The target is a bacterial Amphi-Trp domain-containing protein.

Target sequence: MEKGREFEHRSLQDGNSIGGYLRALADGFERGELTFKGNGSSLTLNPGSLLEFTLRVESVGDHRRLVLTTEWSERSTTPAPDDLRIGQ

Starting nanobody, numbered sequentially along the chain: QVQLVESGGGLVQPGGSLRLSCAASGSISRYSLRGWYRQAPGKQRELVAHISSDGYITYADSVKGRFTISRDNAKNTVYLQMNSLKPEDTAVYYCNEIVFGDEPGTIYLGGEYQSWGQGTQVTVSS

Backbone model:
Amino acid sequence: MEKGREFEHRSLQDGNSIGGYLRALADGFERGELTFKGNGSSLTLNPGSLLEFTLRVESVGDHRRLVLTTEWSERSTTPAPDDLRIGQ
Amino acid sequence: QVQLVESGGGLVQPGGSLRLSCAASGSISRYSLRGWYRQAPGKQRELVAHISSDGYITYADSVKGRFTISRDNAKNTVYLQMNSLKPEDTAVYYCNEIVFGDEPGTIYLGGEYQSWGQGTQVTVSS
């Protein structure tokens, strides 16, 4: 079964470098365009006006995990703007 | 690929000073973190200091108040001023850079966006 495109990145990072990734992501969300590049590949996403946002924090024993998830559907079903506009 | 070139290491007496330089090839990235790690014989490599492209700075506790990181964007160079040096500061010092993106909304993922210099020896002894 062929899957859609995905990126995965794993590395050991300190708080400053994690902050760098998060700032780059924040800029992309605010601009409405996220382009991921790595391993010779590139993937561009265009978040909509409203996204499902989930932040999950786990603390079990000496293990800590934080997971941030954003989810949306790409592209409205709206036709090209010229096809829809009346009196434009 | 970014290439990093360190300089400024050497032998110095306790209480002395050294200034390390790290010049990077290529353009300054809008989203990057550049800094210094060190590795003493038989020890793990540890963070010394980082400076982000927009000026956020972090120091390891062991060097706060004695070391100062700064950057010169015109020369694409990061400096580490090391004052009040102690024998415990003896190590190979490595320049490091992580590039998080080069355009608004671009996120770099992968090992090719992290670079290490060859290292420069700092020895503090009487």

All structures and binding outcomes here are computed predictions, with no measurements behind them.

The first variant carries Ile98Gln in CDR3, where isoleucine only grazes target Gln13, Ser17 and Tyr21. Judged against the starting design, it confers improved predicted binding and becomes the incumbent. Gln98 hydrogen-bonds to target Tyr21, probably putting an underused position to work. Binder Asp54 also gains a salt bridge to target Arg23.

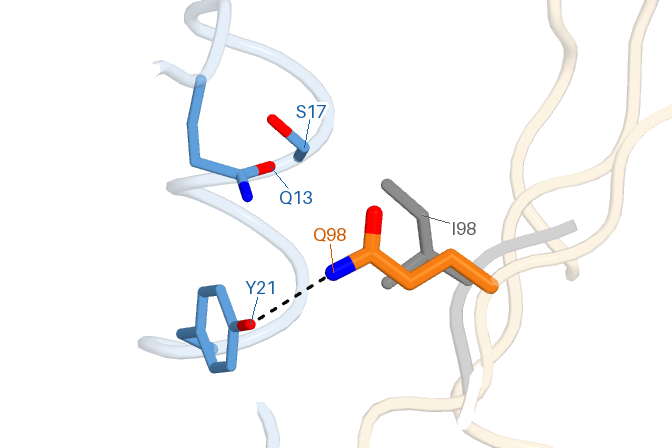
Ile98Gln with target Gln13, Ser17 and Tyr21, showing the old side chain in gray, the new in orange and target residues in blue. In every panel, a dashed line is a polar contact in that particular model; a bond that most other predictions lack is treated as absent in the text.

Leu33Ile alters a CDR1 residue resting on target Asn16 and Ser17, while Asp54Glu lengthens the CDR2 partner of target Arg23. Carrying both, the modelled complex appears more stable, and both are retained. Ile33 still contacts Asn16, and Glu54 adds packing to its salt bridge, so longer reach may help, though the mutations are not separated. Binder Glu103 also pairs with target Lys37.

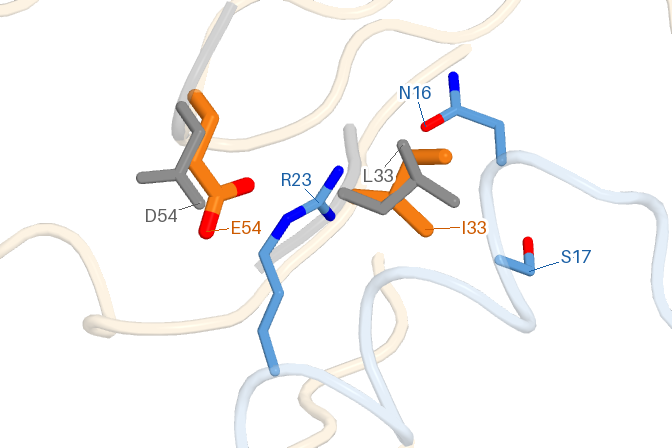
Leu33Ile and Asp54Glu with target Asn16, Ser17 and Arg23.

Ile33Tyr enlarges that contact with target Asn16, and Gly105Ile changes a CDR3 residue whose backbone hydrogen-bonds to target Asp27 and Thr35. Were the binder to take on both, the predicted result would be a severe loss of binding, so neither is kept. No reliable bound arrangement emerges; either larger side chain could crowd the interface.

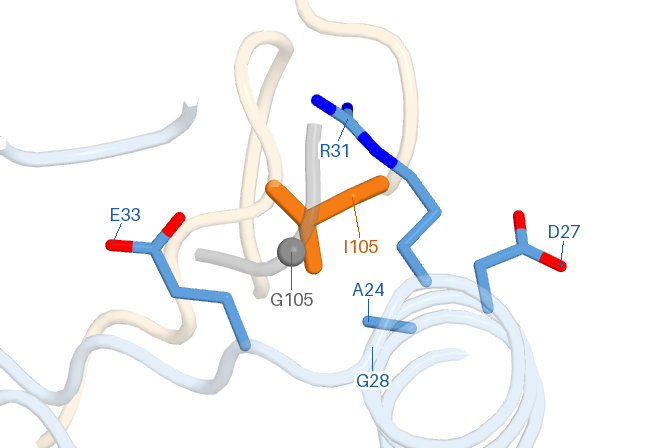
Gly105Ile with target Ala24, Asp27, Gly28, Arg31 and Glu33.

Ser29Ala affects a CDR1 position without lasting target contact, and Tyr108Asn removes a CDR3 ring lying against target Lys37. The predicted consequence is strengthened binding, and this variant becomes the incumbent. Ala29 makes no steady contact and Asn108 only brushes the target, so neither directly explains the gain. A new salt bridge from binder Arg30 to target Asp27 may contribute.

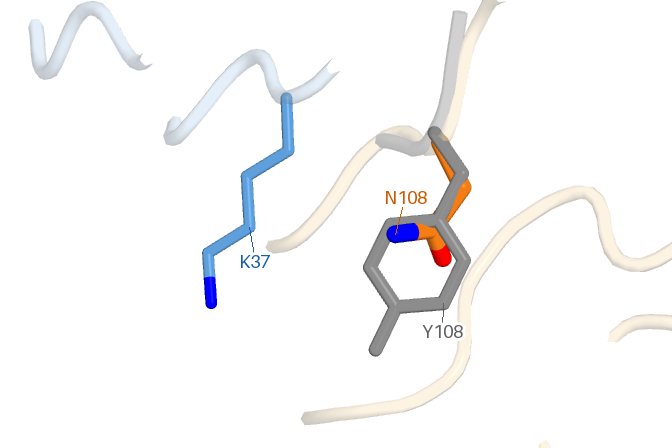
Tyr108Asn with target Lys37.

Ile107Lys replaces a CDR3 side chain nestled among target Ala24, Leu25, Leu34 and Phe36, while Asn108Ser changes its lightly engaged neighbor. Against the target, the pair makes for a far worse predicted binder and is dropped. The complex cannot be modelled with confidence. Putting a charge into that hydrophobic patch is the likely, though not isolated, cause.

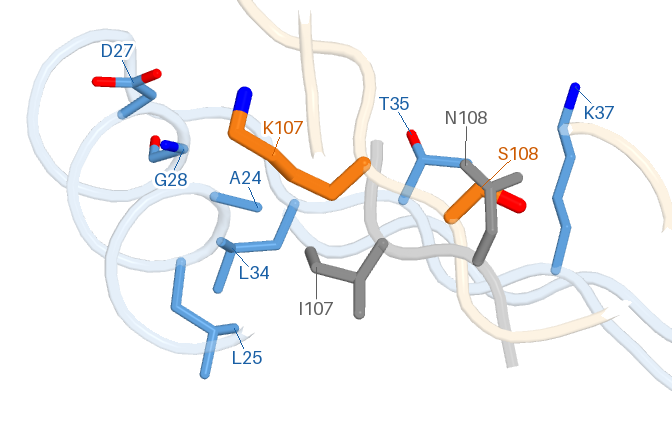
Ile107Lys and Asn108Ser with target Ala24, Leu25, Asp27, Gly28, Leu34, Thr35 and Lys37.

Phe100Leu removes a CDR3 ring covering Ser17, Gly20 and Tyr21 on the target helix. Judged against the incumbent, it confers diminished predicted binding and is rejected. Leucine touches the same residues, but binder Thr58 and Gly105 lose hydrogen bonds to target Asn16 and Asp27, respectively. A flat ring probably fits better over the surface that glycine leaves open.

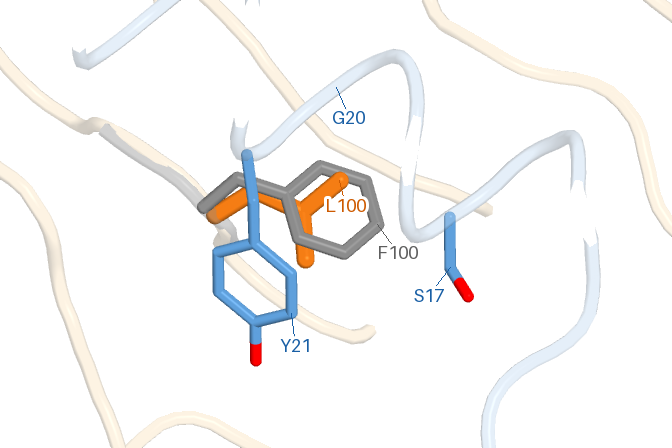
Phe100Leu with target Ser17, Gly20 and Tyr21.

Arg30Tyr replaces the salt-bridge partner of target Asp27, which also lies near target Arg31, and His50Tyr changes a CDR2 residue hydrogen-bonded to target Asp14. Carrying both, the modelled complex appears far less stable, and the incumbent stands. Tyr50 bonds to Asp14 and Asn16, but Tyr30 scarcely reaches the target. Losing the salt bridge may outweigh these gains.

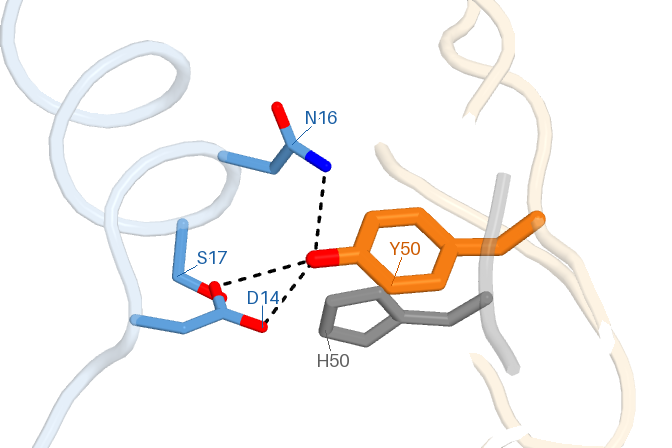
His50Tyr with target Asp14, Asn16 and Ser17.

Pro104Asp changes a CDR3 residue resting against target Arg31. Were the binder to adopt it, a loss of binding would be expected, so proline stays. Asp104 makes a backbone hydrogen bond to Arg31 but no salt bridge, and binder Arg30 and Gly105 both release target Asp27. Proline's rigidity may hold the loop in place.

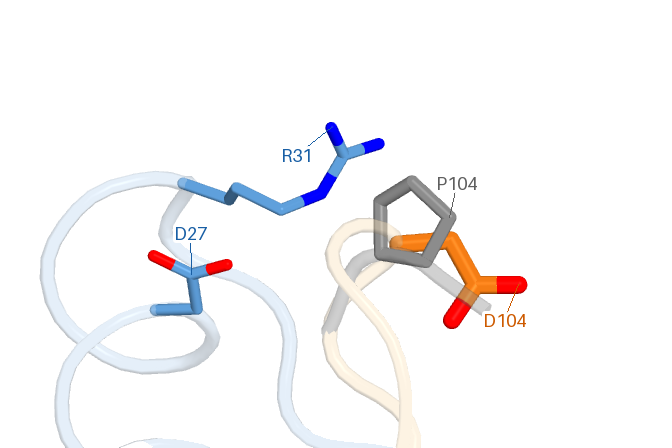
Pro104Asp with target Asp27 and Arg31.

Pro104Glu changes the same proline, alongside Glu112Ala at a CDR3 residue that contacts target Gly38 and hydrogen-bonds to the Asn39 backbone. The predicted consequence is greatly weakened binding, and both are discarded. Glu104 only skims target Arg31 and Glu33, Ala112 disengages, and the same links to Asp27 disappear. The loop probably loses support at both sites.

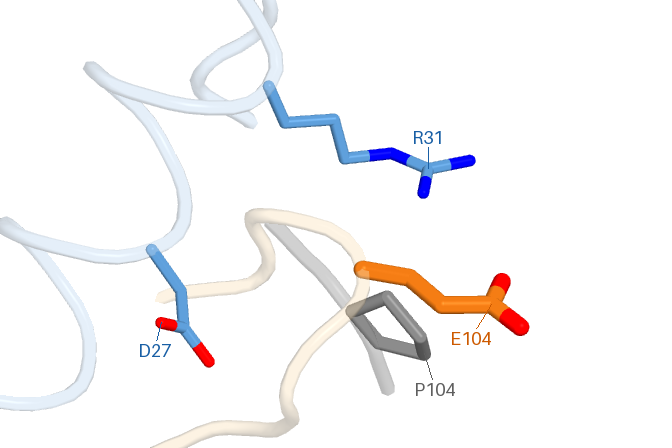
Pro104Glu with target Asp27 and Arg31.

Gly101Ile adds bulk where CDR3 grazes target Ala24, and Gly105Asn replaces the glycine bonded to target Asp27 and Thr35. Together they make for a much worse predicted binder and are not kept. No dependable complex is obtained. As with Gly105Ile, the loop may need glycine's small size or backbone freedom, though neither variant tests position 105 alone.

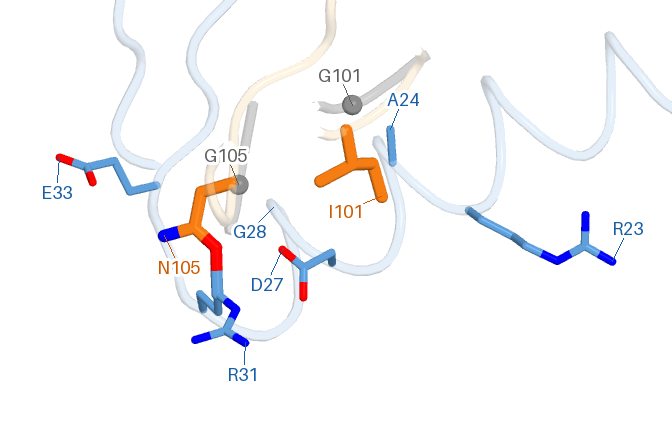
Gly105Asn and Gly101Ile with target Arg23, Ala24, Asp27, Gly28, Arg31 and Glu33.

Tyr56Phe removes the hydroxyl from a CDR2 residue that leans on target Arg23 and bonds through its backbone to Asn16. Judged against the incumbent, it confers essentially no change in predicted binding, and tyrosine stays. Phe56 keeps both interactions, suggesting that the hydroxyl is dispensable.

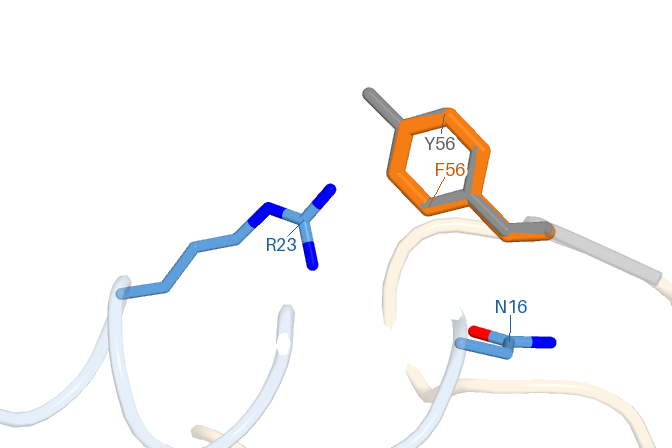
Tyr56Phe with target Asn16 and Arg23.

Tyr31Thr shrinks a CDR1 residue spanning target Arg23, Ala24 and Asp27, while Gly110Pro changes a CDR3 residue whose backbone bonds to target His9. Carrying both, the modelled complex appears less stable, and they are rejected. Thr31 contacts Gly20 instead, Pro110 touches His9 without the hydrogen bond, and binder Gln98 and Leu109 lose target Tyr21. Reduced helix coverage and proline's missing amide hydrogen could both matter.

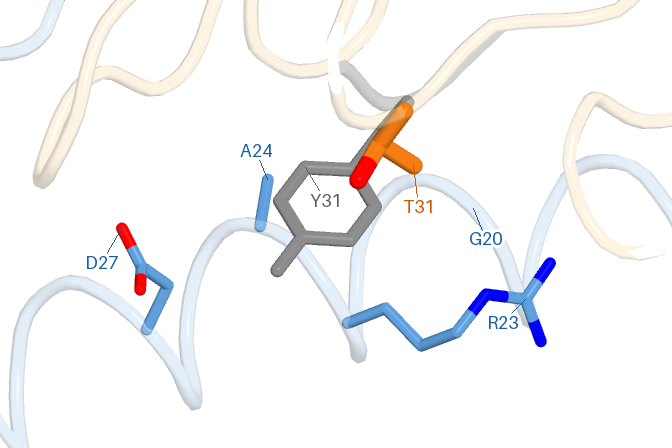
Tyr31Thr with target Gly20, Arg23, Ala24 and Asp27.

Tyr31Asp replaces the same ring, and Ser52Gly trims a CDR2 residue in marginal contact with target Asn16. Were the binder to take on both, the expected result would be a large loss of binding, so the incumbent remains. Both new residues make only glancing contact. Aspartate probably covers too little of the helix and may be repelled by target Asp27.

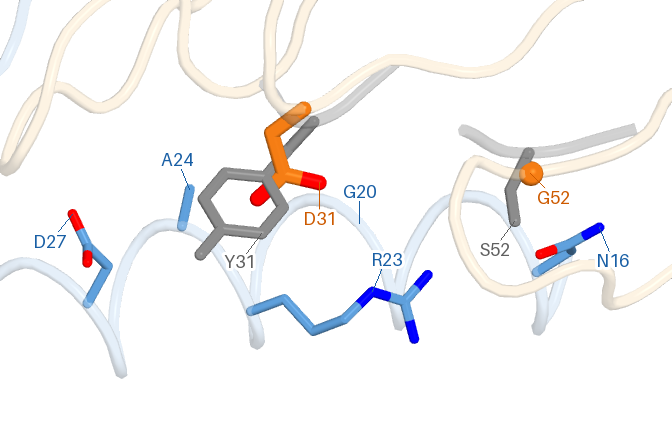
Tyr31Asp and Ser52Gly with target Asn16, Gly20, Arg23, Ala24 and Asp27.

Tyr56Asp and Pro104Asp replace the residues lying against target Arg23 and Arg31, respectively. The predicted consequence is sharply weakened binding, and neither is retained. No salt bridge forms with either arginine, and Asp56 touches only target Asn16, without its backbone bond. Since Pro104Asp alone costs less, losing the ring probably adds to the damage.

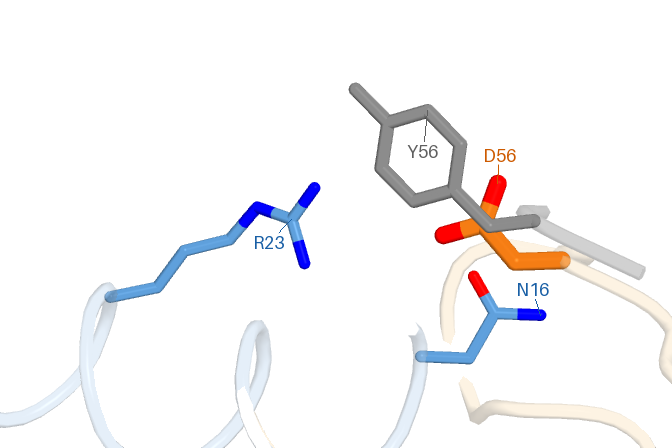
Tyr56Asp with target Asn16 and Arg23.

Phe100Trp enlarges the ring over target Ser17, Gly20 and Tyr21. It makes for a far worse predicted binder and is dropped. Tryptophan keeps these contacts and adds target Asn16, so the contacts do not explain the loss. With leucine also disfavored, the site seems to select for phenylalanine's size and shape.

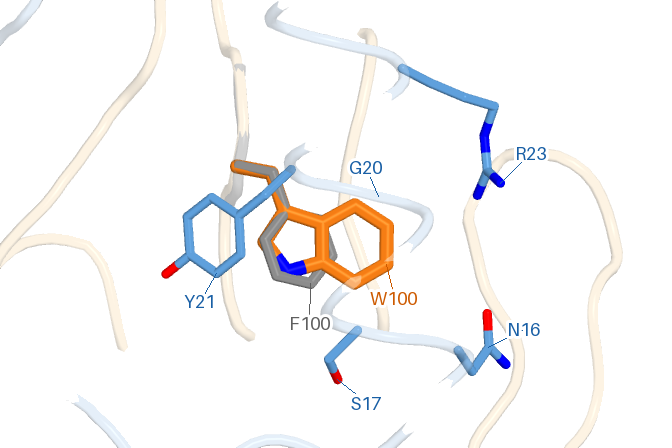
Phe100Trp with target Asn16, Ser17, Gly20, Tyr21 and Arg23.

Glu54Arg reverses the charge lying against target Arg23, while Pro104Asp again replaces the proline on target Arg31. Judged against the incumbent, the pair confers greatly diminished predicted binding and is rejected. Arg54 places a positive charge beside Arg23, and binder Gly105 loses its bond to target Asp27. Repulsion likely compounds the cost of removing proline.

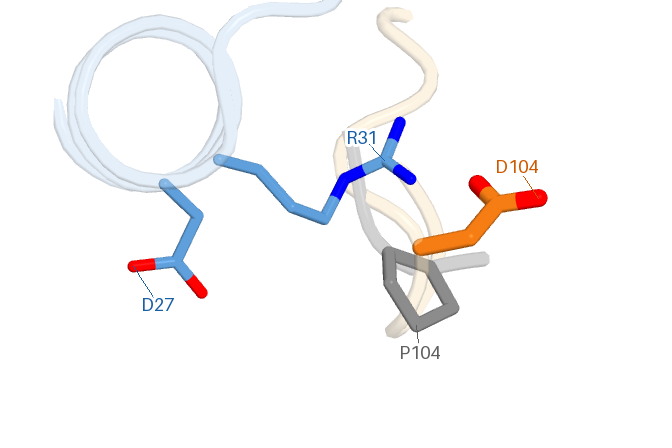
Pro104Asp with target Asp27 and Arg31.

Tyr56Glu puts an acid in place of the ring on target Arg23. Carrying it, the modelled complex appears less stable, so tyrosine is kept. Glu56 touches target Asn16 but loses both the backbone bond and the Arg23 contact. Given that phenylalanine is tolerated, aromatic packing seems to serve better here than opposite charge.

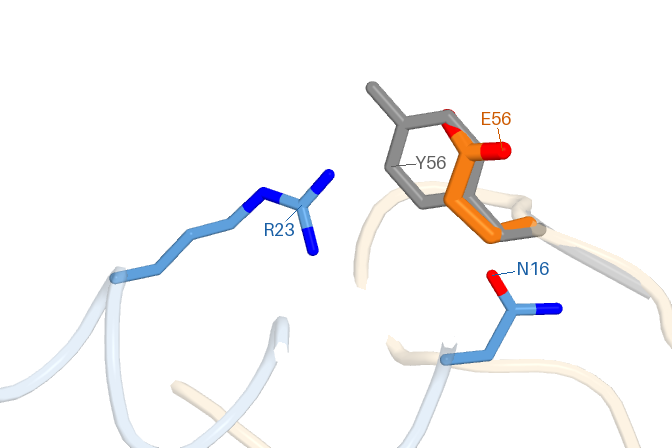
Tyr56Glu with target Asn16 and Arg23.

Pro104Phe changes the contact with target Arg31, and Glu112Ile replaces the residue engaging target Gly38 and Asn39. Were the binder to adopt both, binding would be expected to weaken, and the incumbent stands. Phe104 still rests on Arg31, yet binder Arg30 and Gly105 release target Asp27, and Ile112 cannot replace glutamate's hydrogen bond. Both losses plausibly contribute.

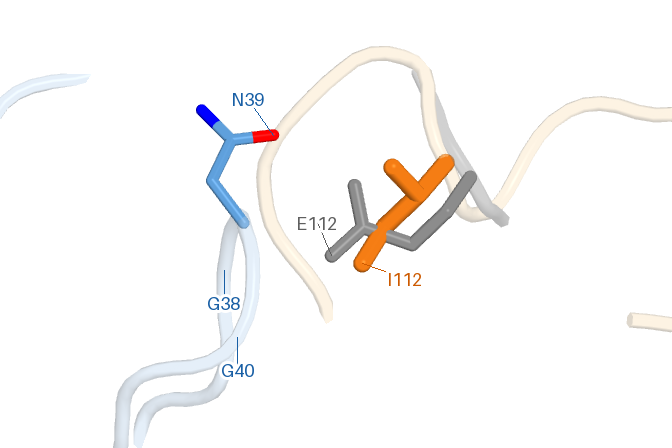
Glu112Ile with target Gly38, Asn39 and Gly40.

The best design carries Ser29Ala, Leu33Ile, Asp54Glu, Ile98Gln and Tyr108Asn. It is predicted to bind far better than the starting nanobody, with a confidently modelled interface.

Final sequence: QVQLVESGGGLVQPGGSLRLSCAASGSIARYSIRGWYRQAPGKQRELVAHISSEGYITYADSVKGRFTISRDNAKNTVYLQMNSLKPEDTAVYYCNEQVFGDEPGTINLGGEYQSWGQGTQVTVSS

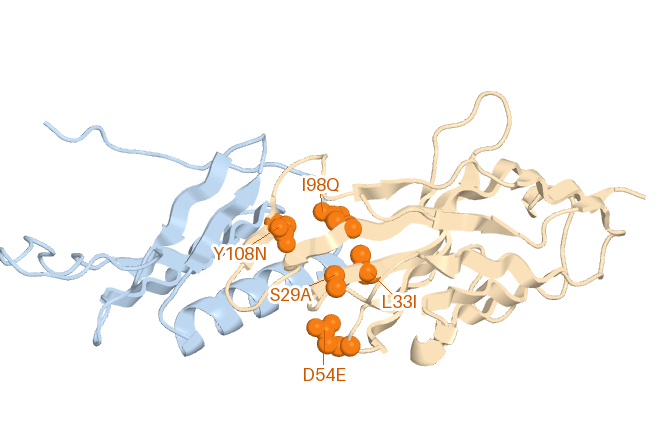
The final complex, with the target in pale blue, the binder in pale orange and side chains that differ from the start as orange spheres.

The predictions favor a binder that grips both the target's helix and its neighboring strand. In CDR3, Gly105, Ile107 and Leu109 pair backbone to backbone with target Thr35 and Lys37, while Ile107 fills the hydrophobic patch of Ala24, Leu25, Leu34 and Phe36. Proline is preferred at binder position 104, as every replacement variant loses the bond from Gly105 to target Asp27. Paired mutations also suggest keeping the binder's glycines at 101, 105 and 110 and a hydrogen-bonding glutamate at 112.

Along the helix, the models favor binder Phe100 over target Gly20, polar Gln98 beside target Tyr21, and aromatic rings at binder positions 31 and 56 against target Arg23. An acid at binder position 54 suits Arg23, although its salt bridge is not consistently present, and binder Arg30 complements target Asp27. The changes to avoid are resizing Phe100, trading these rings or Pro104 for acids merely because an arginine is near, and, on evidence from paired mutations, placing positive charge at binder position 54 or 107.